User: The target is a ribosomal protein acetylating enzyme from Apilactobacillus.

Target sequence: MFEVPEFEVNNQKVKLEATSENHAKDLYEAIDNDRQNMRKWLPWVDDMQSVEDEQDFIQYATVEMEKQKLLMLTIMVNNQPAGLIDLHSISNVSKHASVGYWLSSKFQGHGITTKALENITKIGFDVLELHKIIVLAAVDNSKSKAVPERLGFKHEATLSQHILVRDKFMDVDLYSKIK

Starting nanobody, numbered sequentially along the chain: QVQLQESGGGLVMTGGSLRLSCAVSGRTSDLYAVAWFRQAPGKEREFVSGMRWLGTSTYSADSVKDRFTISRDKTKNTVYLQMNSLKPEDTAVYYCAANTDHYYSSLFYPPSYDYWGQGTQVTVSS

Backbone model:
Amino acid sequence: MFEVPEFEVNNQKVKLEATSENHAKDLYEAIDNDRQNMRKWLPWVDDMQSVEDEQDFIQYATVEMEKQKLLMLTIMVNNQPAGLIDLHSISNVSKHASVGYWLSSKFQGHGITTKALENITKIGFDVLELHKIIVLAAVDNSKSKAVPERLGFKHEATLSQHILVRDKFMDVDLYSKIK
Amino acid sequence: QVQLQESGGGLVMTGGSLRLSCAVSGRTSDLYAVAWFRQAPGKEREFVSGMRWLGTSTYSADSVKDRFTISRDKTKNTVYLQMNSLKPEDTAVYYCAANTDHYYSSLFYPPSYDYWGQGTQVTVSS
């Protein structure tokens, strides 16, 4: 158990909580409201067709978190689930992991995701004892890339045709921070 | 690793029913999703029905909606496809598929699935 990160951005109270099933309704609604934009980058968005789908995903995530393969945190804005940020692809041997995130468009543009990345990075280094944290983002996903850039993550590489989103292979930029 | 083995295919008359089974073995604790795909001669492999391993929600292609039902029995590590009201256009090799990775994947696309069975033939005659 680690201390729940809490911070304020533009008079909004933000917390990072372990994702749980009671977050599912608000998370699903945020995905559904932002669906067309999110699905450009995240193919799993097409799988989220009901609150029950989000509940099913959270059940899977809970098992993965128990195995220490995943740390998934809900970005709470004024006590309402508004997005997710996670550490996935955790290598306990090589001490690295990747970060994924999304935030409801209602709350974008205020620095919330940047602060969330800063806090989950600190958790990764201090609690999970990781050495290196990685953010991958499609080269055309300017909003996602801006997040690690604002925190001074190092751009290590552009990886050609690294992820497949439905039927299109996309180039990704790799950003990292070393402890 | 996960291994998949389909059974239950065969020849059936138009309007008939079949139930396909898929035995899942190996490291099943890592499963995220399971699905059925099919491939008719000269066509691409297409999504039929799928579900998350730990969930209850199911998804089916529009062409089989209301006729085909996916289910699974976690205690027997078995995935099923109940096929009712079969039509000649349902003739295909049916494949069971599974994956363990949810990131950058979708239930509907064959590339999202790392593990595949060898397939079972379903033939629907007039």

Expert: Every structure and effect on binding here is computed rather than measured, reflecting how a prediction rates the interface.

User: What do H102I and L107A in the binder's CDR3 do?

Expert: Predicted binding is much weaker. In the parent sequence, H102 rests against target F57 and Y60, while L107 touches target D47 and makes a backbone hydrogen bond to it. Losing the ring and trimming the leucine may weaken both patches, but the variant cannot be placed reliably, so its contacts are unknown.

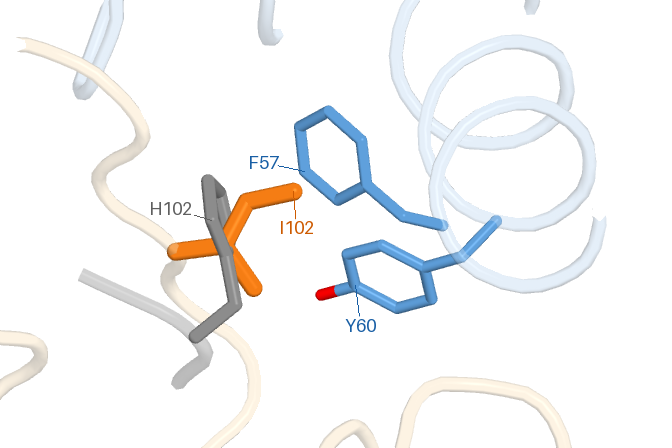
H102I beside target F57 and Y60, with the old side chain gray, the new one orange and target residues blue. Dashes in these pictures mark polar contacts in a single prediction; only those that persist from model to model count as bonds in the text.

User: How about Y32W in CDR1 with S105H in CDR3?

Expert: This variant comes out behind in the prediction. Binder Y32 touches target Y60, and W32 reaches F57 as well. However, H105 only grazes target P43, W44 and D47, losing the backbone hydrogen bond S105 makes with W44. Binder R52 and T56 also lose contact with target D56. These losses may outweigh the extra aromatic packing.

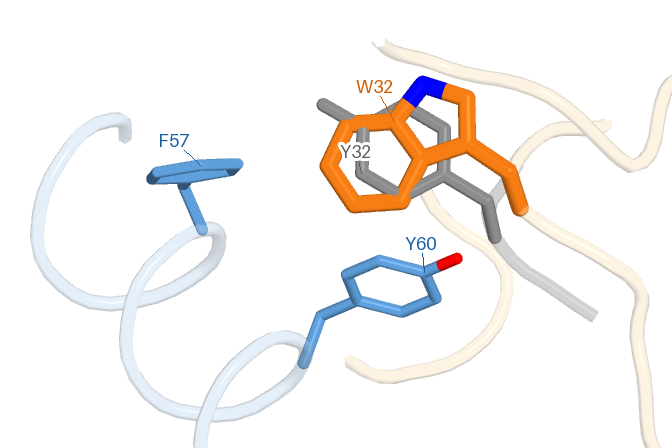
Y32W with target F57 and Y60.

User: What if neighboring CDR3 serines become aromatic, with S105W and S106Y?

Expert: That is expected to hurt badly. Binder S105 bonds backbone to backbone with target W44, and S106 sits against target P43 while hydrogen bonding to D47. No dependable pose emerges for the variant; perhaps a loop lying this close has no room for two large rings.

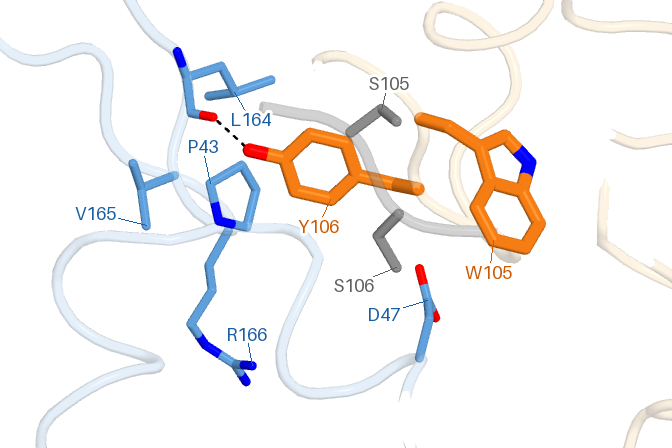
S105W and S106Y near target P43, D47, L164 and R166.

User: And S57D in CDR2 with Y104L in CDR3?

Expert: The pair falls far behind in the prediction, with no clear binding arrangement. In the parent sequence, S57 hydrogen bonds to target D53 and D56, and Y104 lies against target I163. An aspartate could be repelled by those acidic neighbors, though losing the tyrosine ring may also matter.

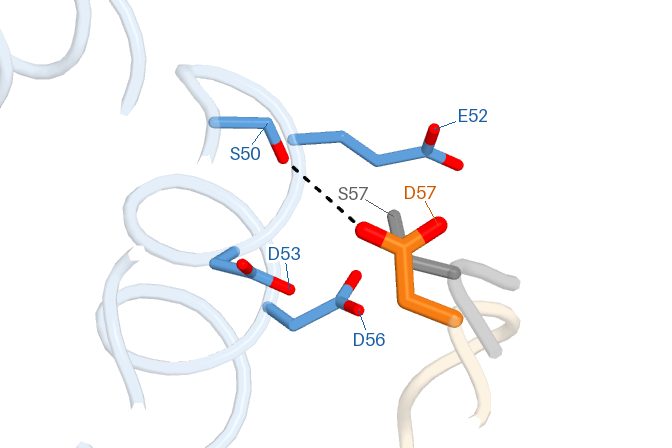
S57D among target S50, E52, D53 and D56.

User: What happens with T56N in CDR2 and Y103K in CDR3?

Expert: Predicted binding is stronger, and this becomes the parent sequence. N56 keeps the backbone hydrogen bond to target D56, and K103 touches target H88 as the tyrosine does. Binder R52 and S57 gain packing against target D53, and S57 against E52, while binder Y59 loses its hold on D53. Lysine might suit the nearby target D86, but the contacts single out neither mutation.

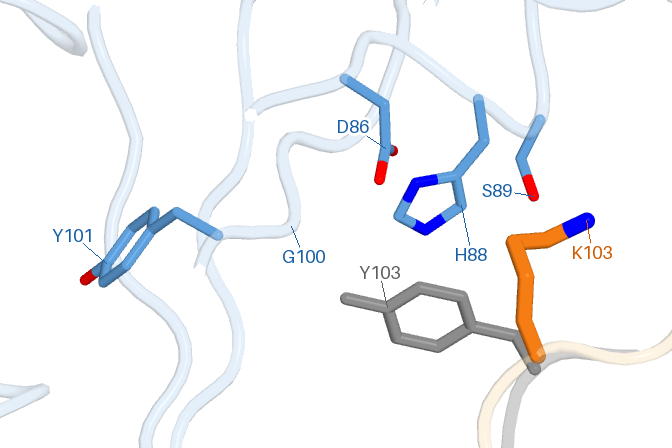
Y103K with target D86, H88, G100 and Y101.

User: What about Y32E, L54Y and L107N, one in each CDR?

Expert: Together they make predicted binding much weaker. In the parent sequence, Y32 meets target F57 and Y60, L54 meets target Q59, Y60 and V63, and L107 lies on target D47. The variant's placement is uncertain. A charge beside aromatic rings is plausibly costly, but any of the three mutations could contribute.

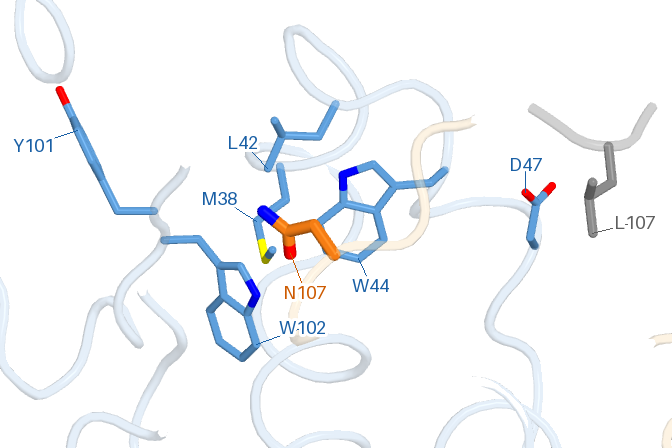
L107N, with the variant laid onto the earlier pose, near target L42, W44 and D47.

User: Suppose L107N is paired with R52H in CDR2 instead?

Expert: This also lands far behind in the prediction, without a trustworthy pose. Binder R52 forms a salt bridge with target D53, touches D56 and hydrogen bonds to the backbone of D47. The shorter, mostly neutral histidine is unlikely to do all that. Still, L107N appears in both variants and may share the blame.

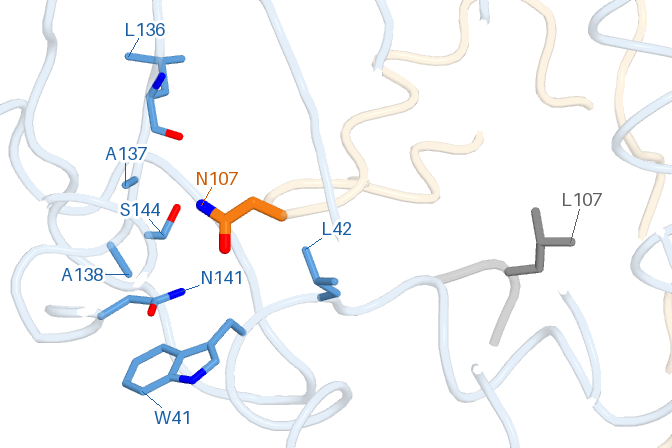
L107N, with the variant overlaid on the earlier pose, alongside target W41, L42, L136 and N141.

User: What does removing two hydroxyls, through Y32F and Y104F, do?

Expert: It is expected to hurt a great deal. F32 still meets target F57 and Y60, while F104 keeps target I163 but loses H88. Elsewhere, binder R52 loses its salt bridge to target D53. That may contribute, but the local contacts do not explain so large a drop.

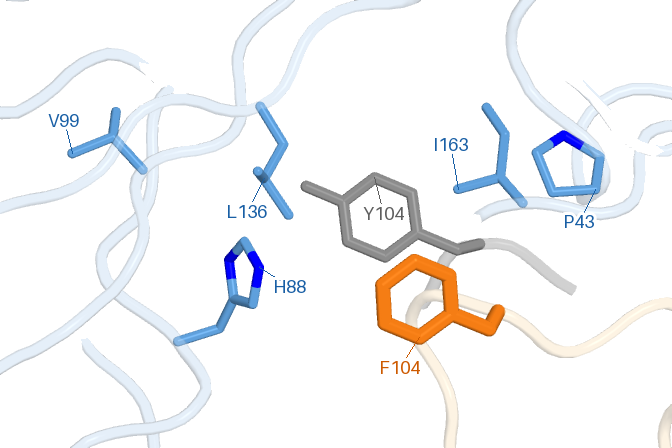
Y104F near target P43, H88, L136 and I163.

User: How does A33R in CDR1 fare with the reversion K103Y?

Expert: It comes out ahead in the prediction, and both mutations enter the parent sequence. A33 has no consistent partner, whereas R33 forms a salt bridge with target D47. The restored Y103 keeps target H88 and adds packing and a hydrogen bond with D86, and binder Y59 regains target D53. Charge pairing and a fuller fit could both be helping.

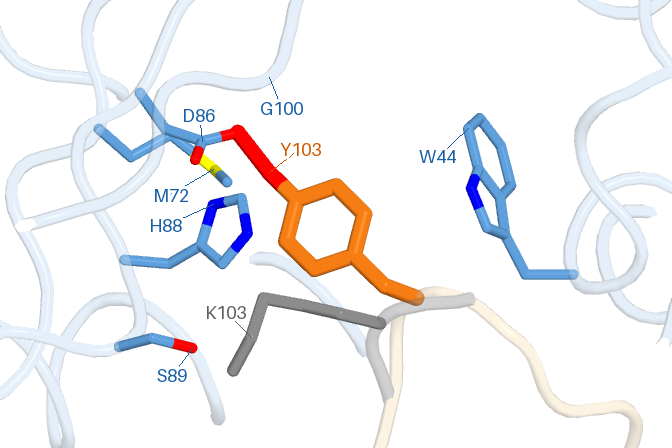
K103Y with target W44, M72, D86 and H88.

User: What about G55N and Y59N in CDR2, plus S106F?

Expert: Predicted binding is far weaker, and the variant has no reliable placement. In the parent sequence, G55 skims target D56 and Q59, Y59 touches target Q49 and hydrogen bonds to D53, and S106 sits against target P43. Crowding at 106 would also fit the earlier S106Y variant, although neither isolates that position.

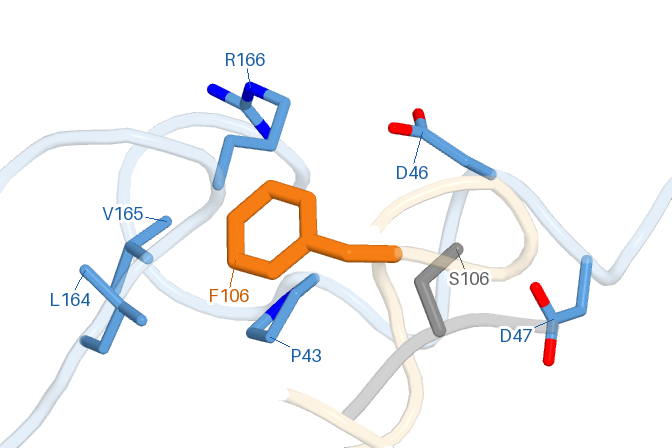
S106F, with the variant laid onto the earlier pose, near target P43, D46, D47 and R166.

User: And the reversion N56T together with H102P?

Expert: These are expected to help, and both carry forward. T56 retains the backbone hydrogen bond to target D56. P102 stays against target F57 and Y60 without the histidine's hydrogen bond to Y60, and binder S57 gains one to target D53. Proline may steady the loop, though the contacts alone give no clear reason.

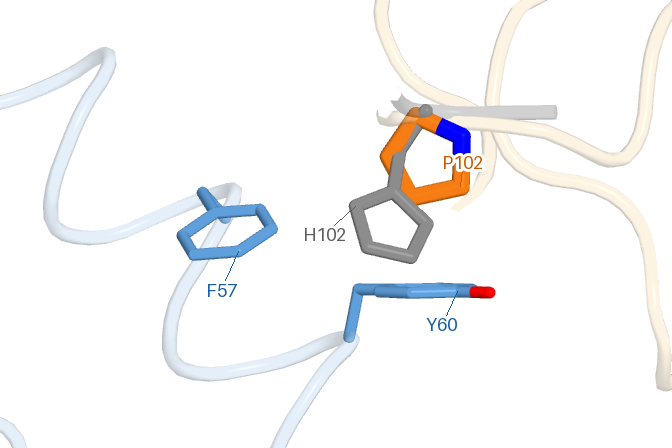
H102P beside target F57 and Y60.

User: What do R52N and Y103N do?

Expert: They put the variant far behind in the prediction, its pose unresolved. In the parent sequence, R52 forms salt bridges with target D47 and D53, and Y103 lies against target D86 and H88. Asparagine has neither the arginine's charge and reach nor the tyrosine's broad surface, so both sites may suffer.

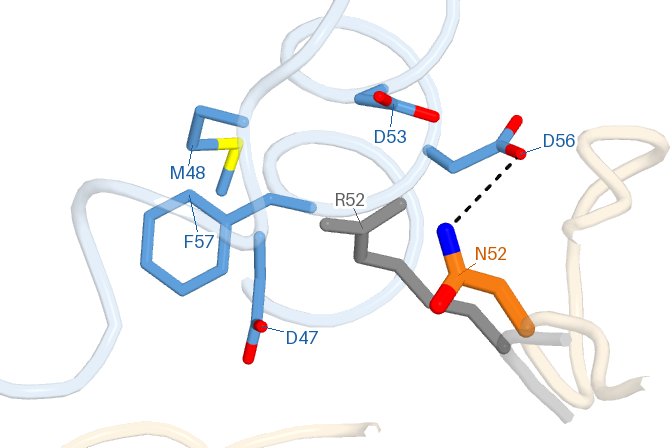
R52N among target D47, D53, D56 and F57.

User: How about L54R and G55L in CDR2?

Expert: Predicted binding is much weaker. L54 touches target V63, whereas R54 forms a salt bridge with target D56. L55 presses on target D53 and D56, where glycine makes little contact. Binder R52 trades packing for a salt bridge with D56, and binder S29 loses its bond to target K67. The new charge pairs apparently fail to repay the lost hydrophobic contact or the glycine's flexibility.

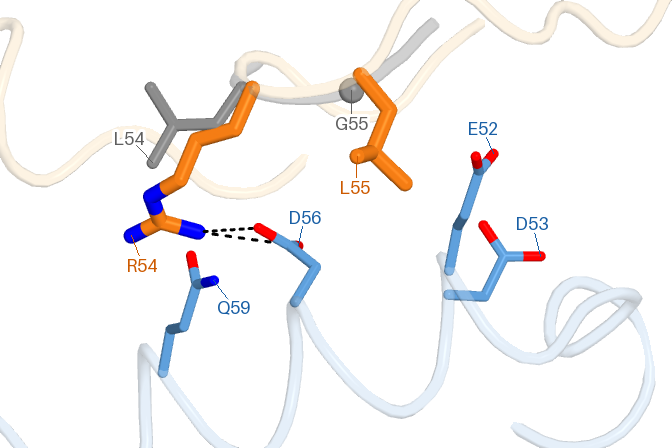
L54R and G55L, with the old binder laid onto the new pose, near target E52, D53, D56 and Q59.

User: What happens with S29W in CDR1 and P102F?

Expert: Predicted binding is about the same, so the parent sequence stays. W29 keeps the backbone hydrogen bond to target K67, which needs no particular side chain. F102 extends beyond target F57 and Y60 to L70 and M72. The added contacts bring no net gain, for reasons they do not reveal.

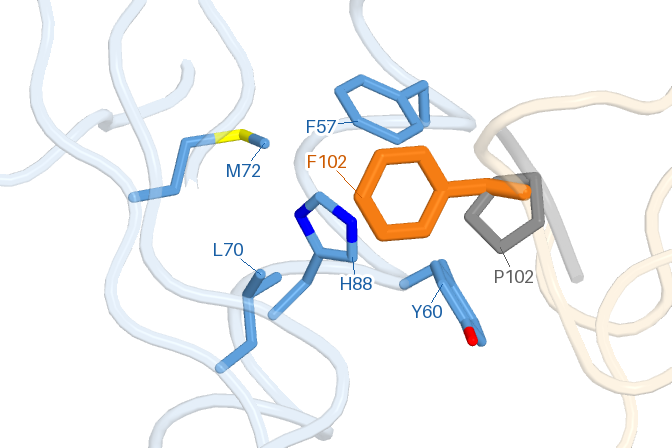
P102F with target F57, Y60, L70 and M72.

User: And S57T, Y59H and P102W together?

Expert: This variant comes out ahead in the prediction and becomes the parent sequence. W102 keeps target F57 and Y60 and also reaches M72, D86 and H88. T57 swaps a hydrogen bond to target D53 for another to D56 and touches E52. H59 keeps the bond to target D53 and adds one to Q49, while binder R52 loses its salt bridge to target D47. Tryptophan plausibly suits this broad, partly polar site, but the CDR2 mutations may matter as much.

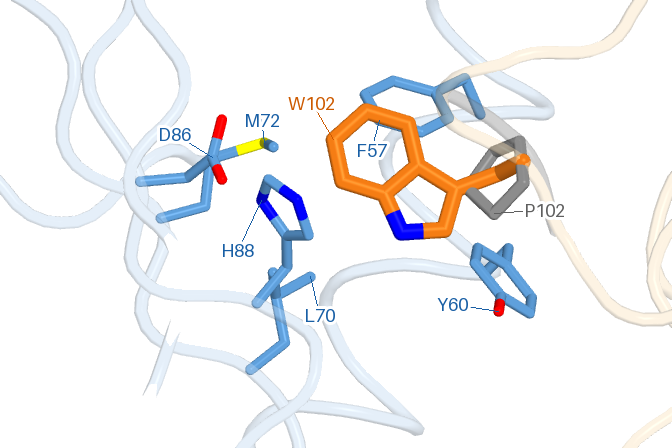
P102W among target F57, Y60, M72, D86 and H88.

User: What about R27L and S29A in CDR1, with Y103Q?

Expert: The prediction is essentially level, and the parent sequence is kept. L27 removes a positive charge near target K69 but finds no steady partner, and A29 preserves the backbone bond to target K67. Q103 holds target H88 while giving up the tyrosine's contacts with L42 and G100. Reduced repulsion may offset lost packing, or each may matter little.

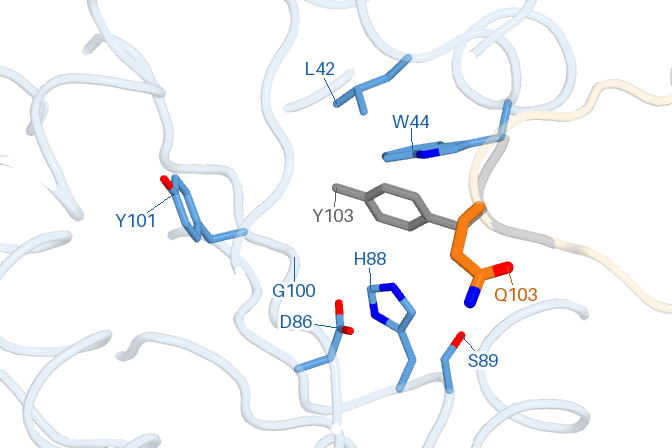
Y103Q near target L42, D86, H88 and G100.

User: Which design is best overall?

Expert: The one carrying A33R, S57T, Y59H and H102W relative to the start. Its predicted binding is much stronger than the starting nanobody's, and its interface is modelled with confidence.

Final sequence: QVQLQESGGGLVMTGGSLRLSCAVSGRTSDLYRVAWFRQAPGKEREFVSGMRWLGTTTHSADSVKDRFTISRDKTKNTVYLQMNSLKPEDTAVYYCAANTDWYYSSLFYPPSYDYWGQGTQVTVSS

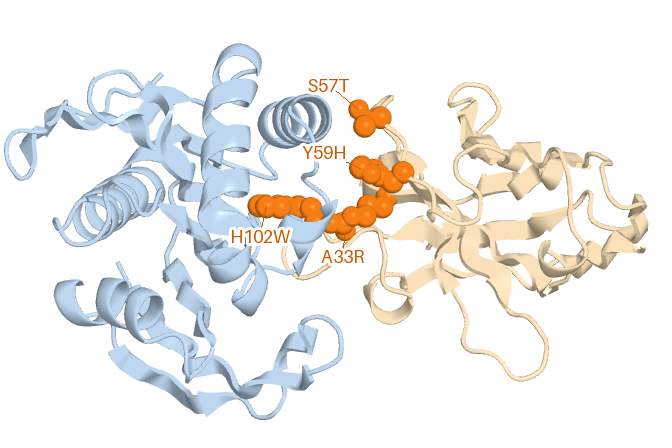
The whole final complex, with the target pale blue, the binder pale orange and side chains that differ from the start as orange spheres.

User: What does this target want from a binder?

Expert: The predictions favor positive and hydrogen bonding groups facing its acidic residues: binder R33 at target D47, binder R52 at target D53, and neutral polar side chains at binder 57 and 59. They also favor hydrophobic cover for the target helix bearing F57, Y60 and V63, supplied by binder Y32, L54 and W102.

In the rest of CDR3, favored designs keep Y104 against target I163, small serines at 105 and 106 beside target W44 and P43, and L107 at target D47. Binder 103 appears more tolerant, touching target H88 as tyrosine, lysine or glutamine, and binder 29 keeps its backbone bond with small or large side chains.

Because the mutations come in groups, the cautions are inferences. The predictions disfavor acids at binder 32 or 57, bulk at 55, 105 or 106, and replacing R52, L54, Y104 or L107. An added salt bridge looks most promising where, as with R33, it displaces no existing contact of that position.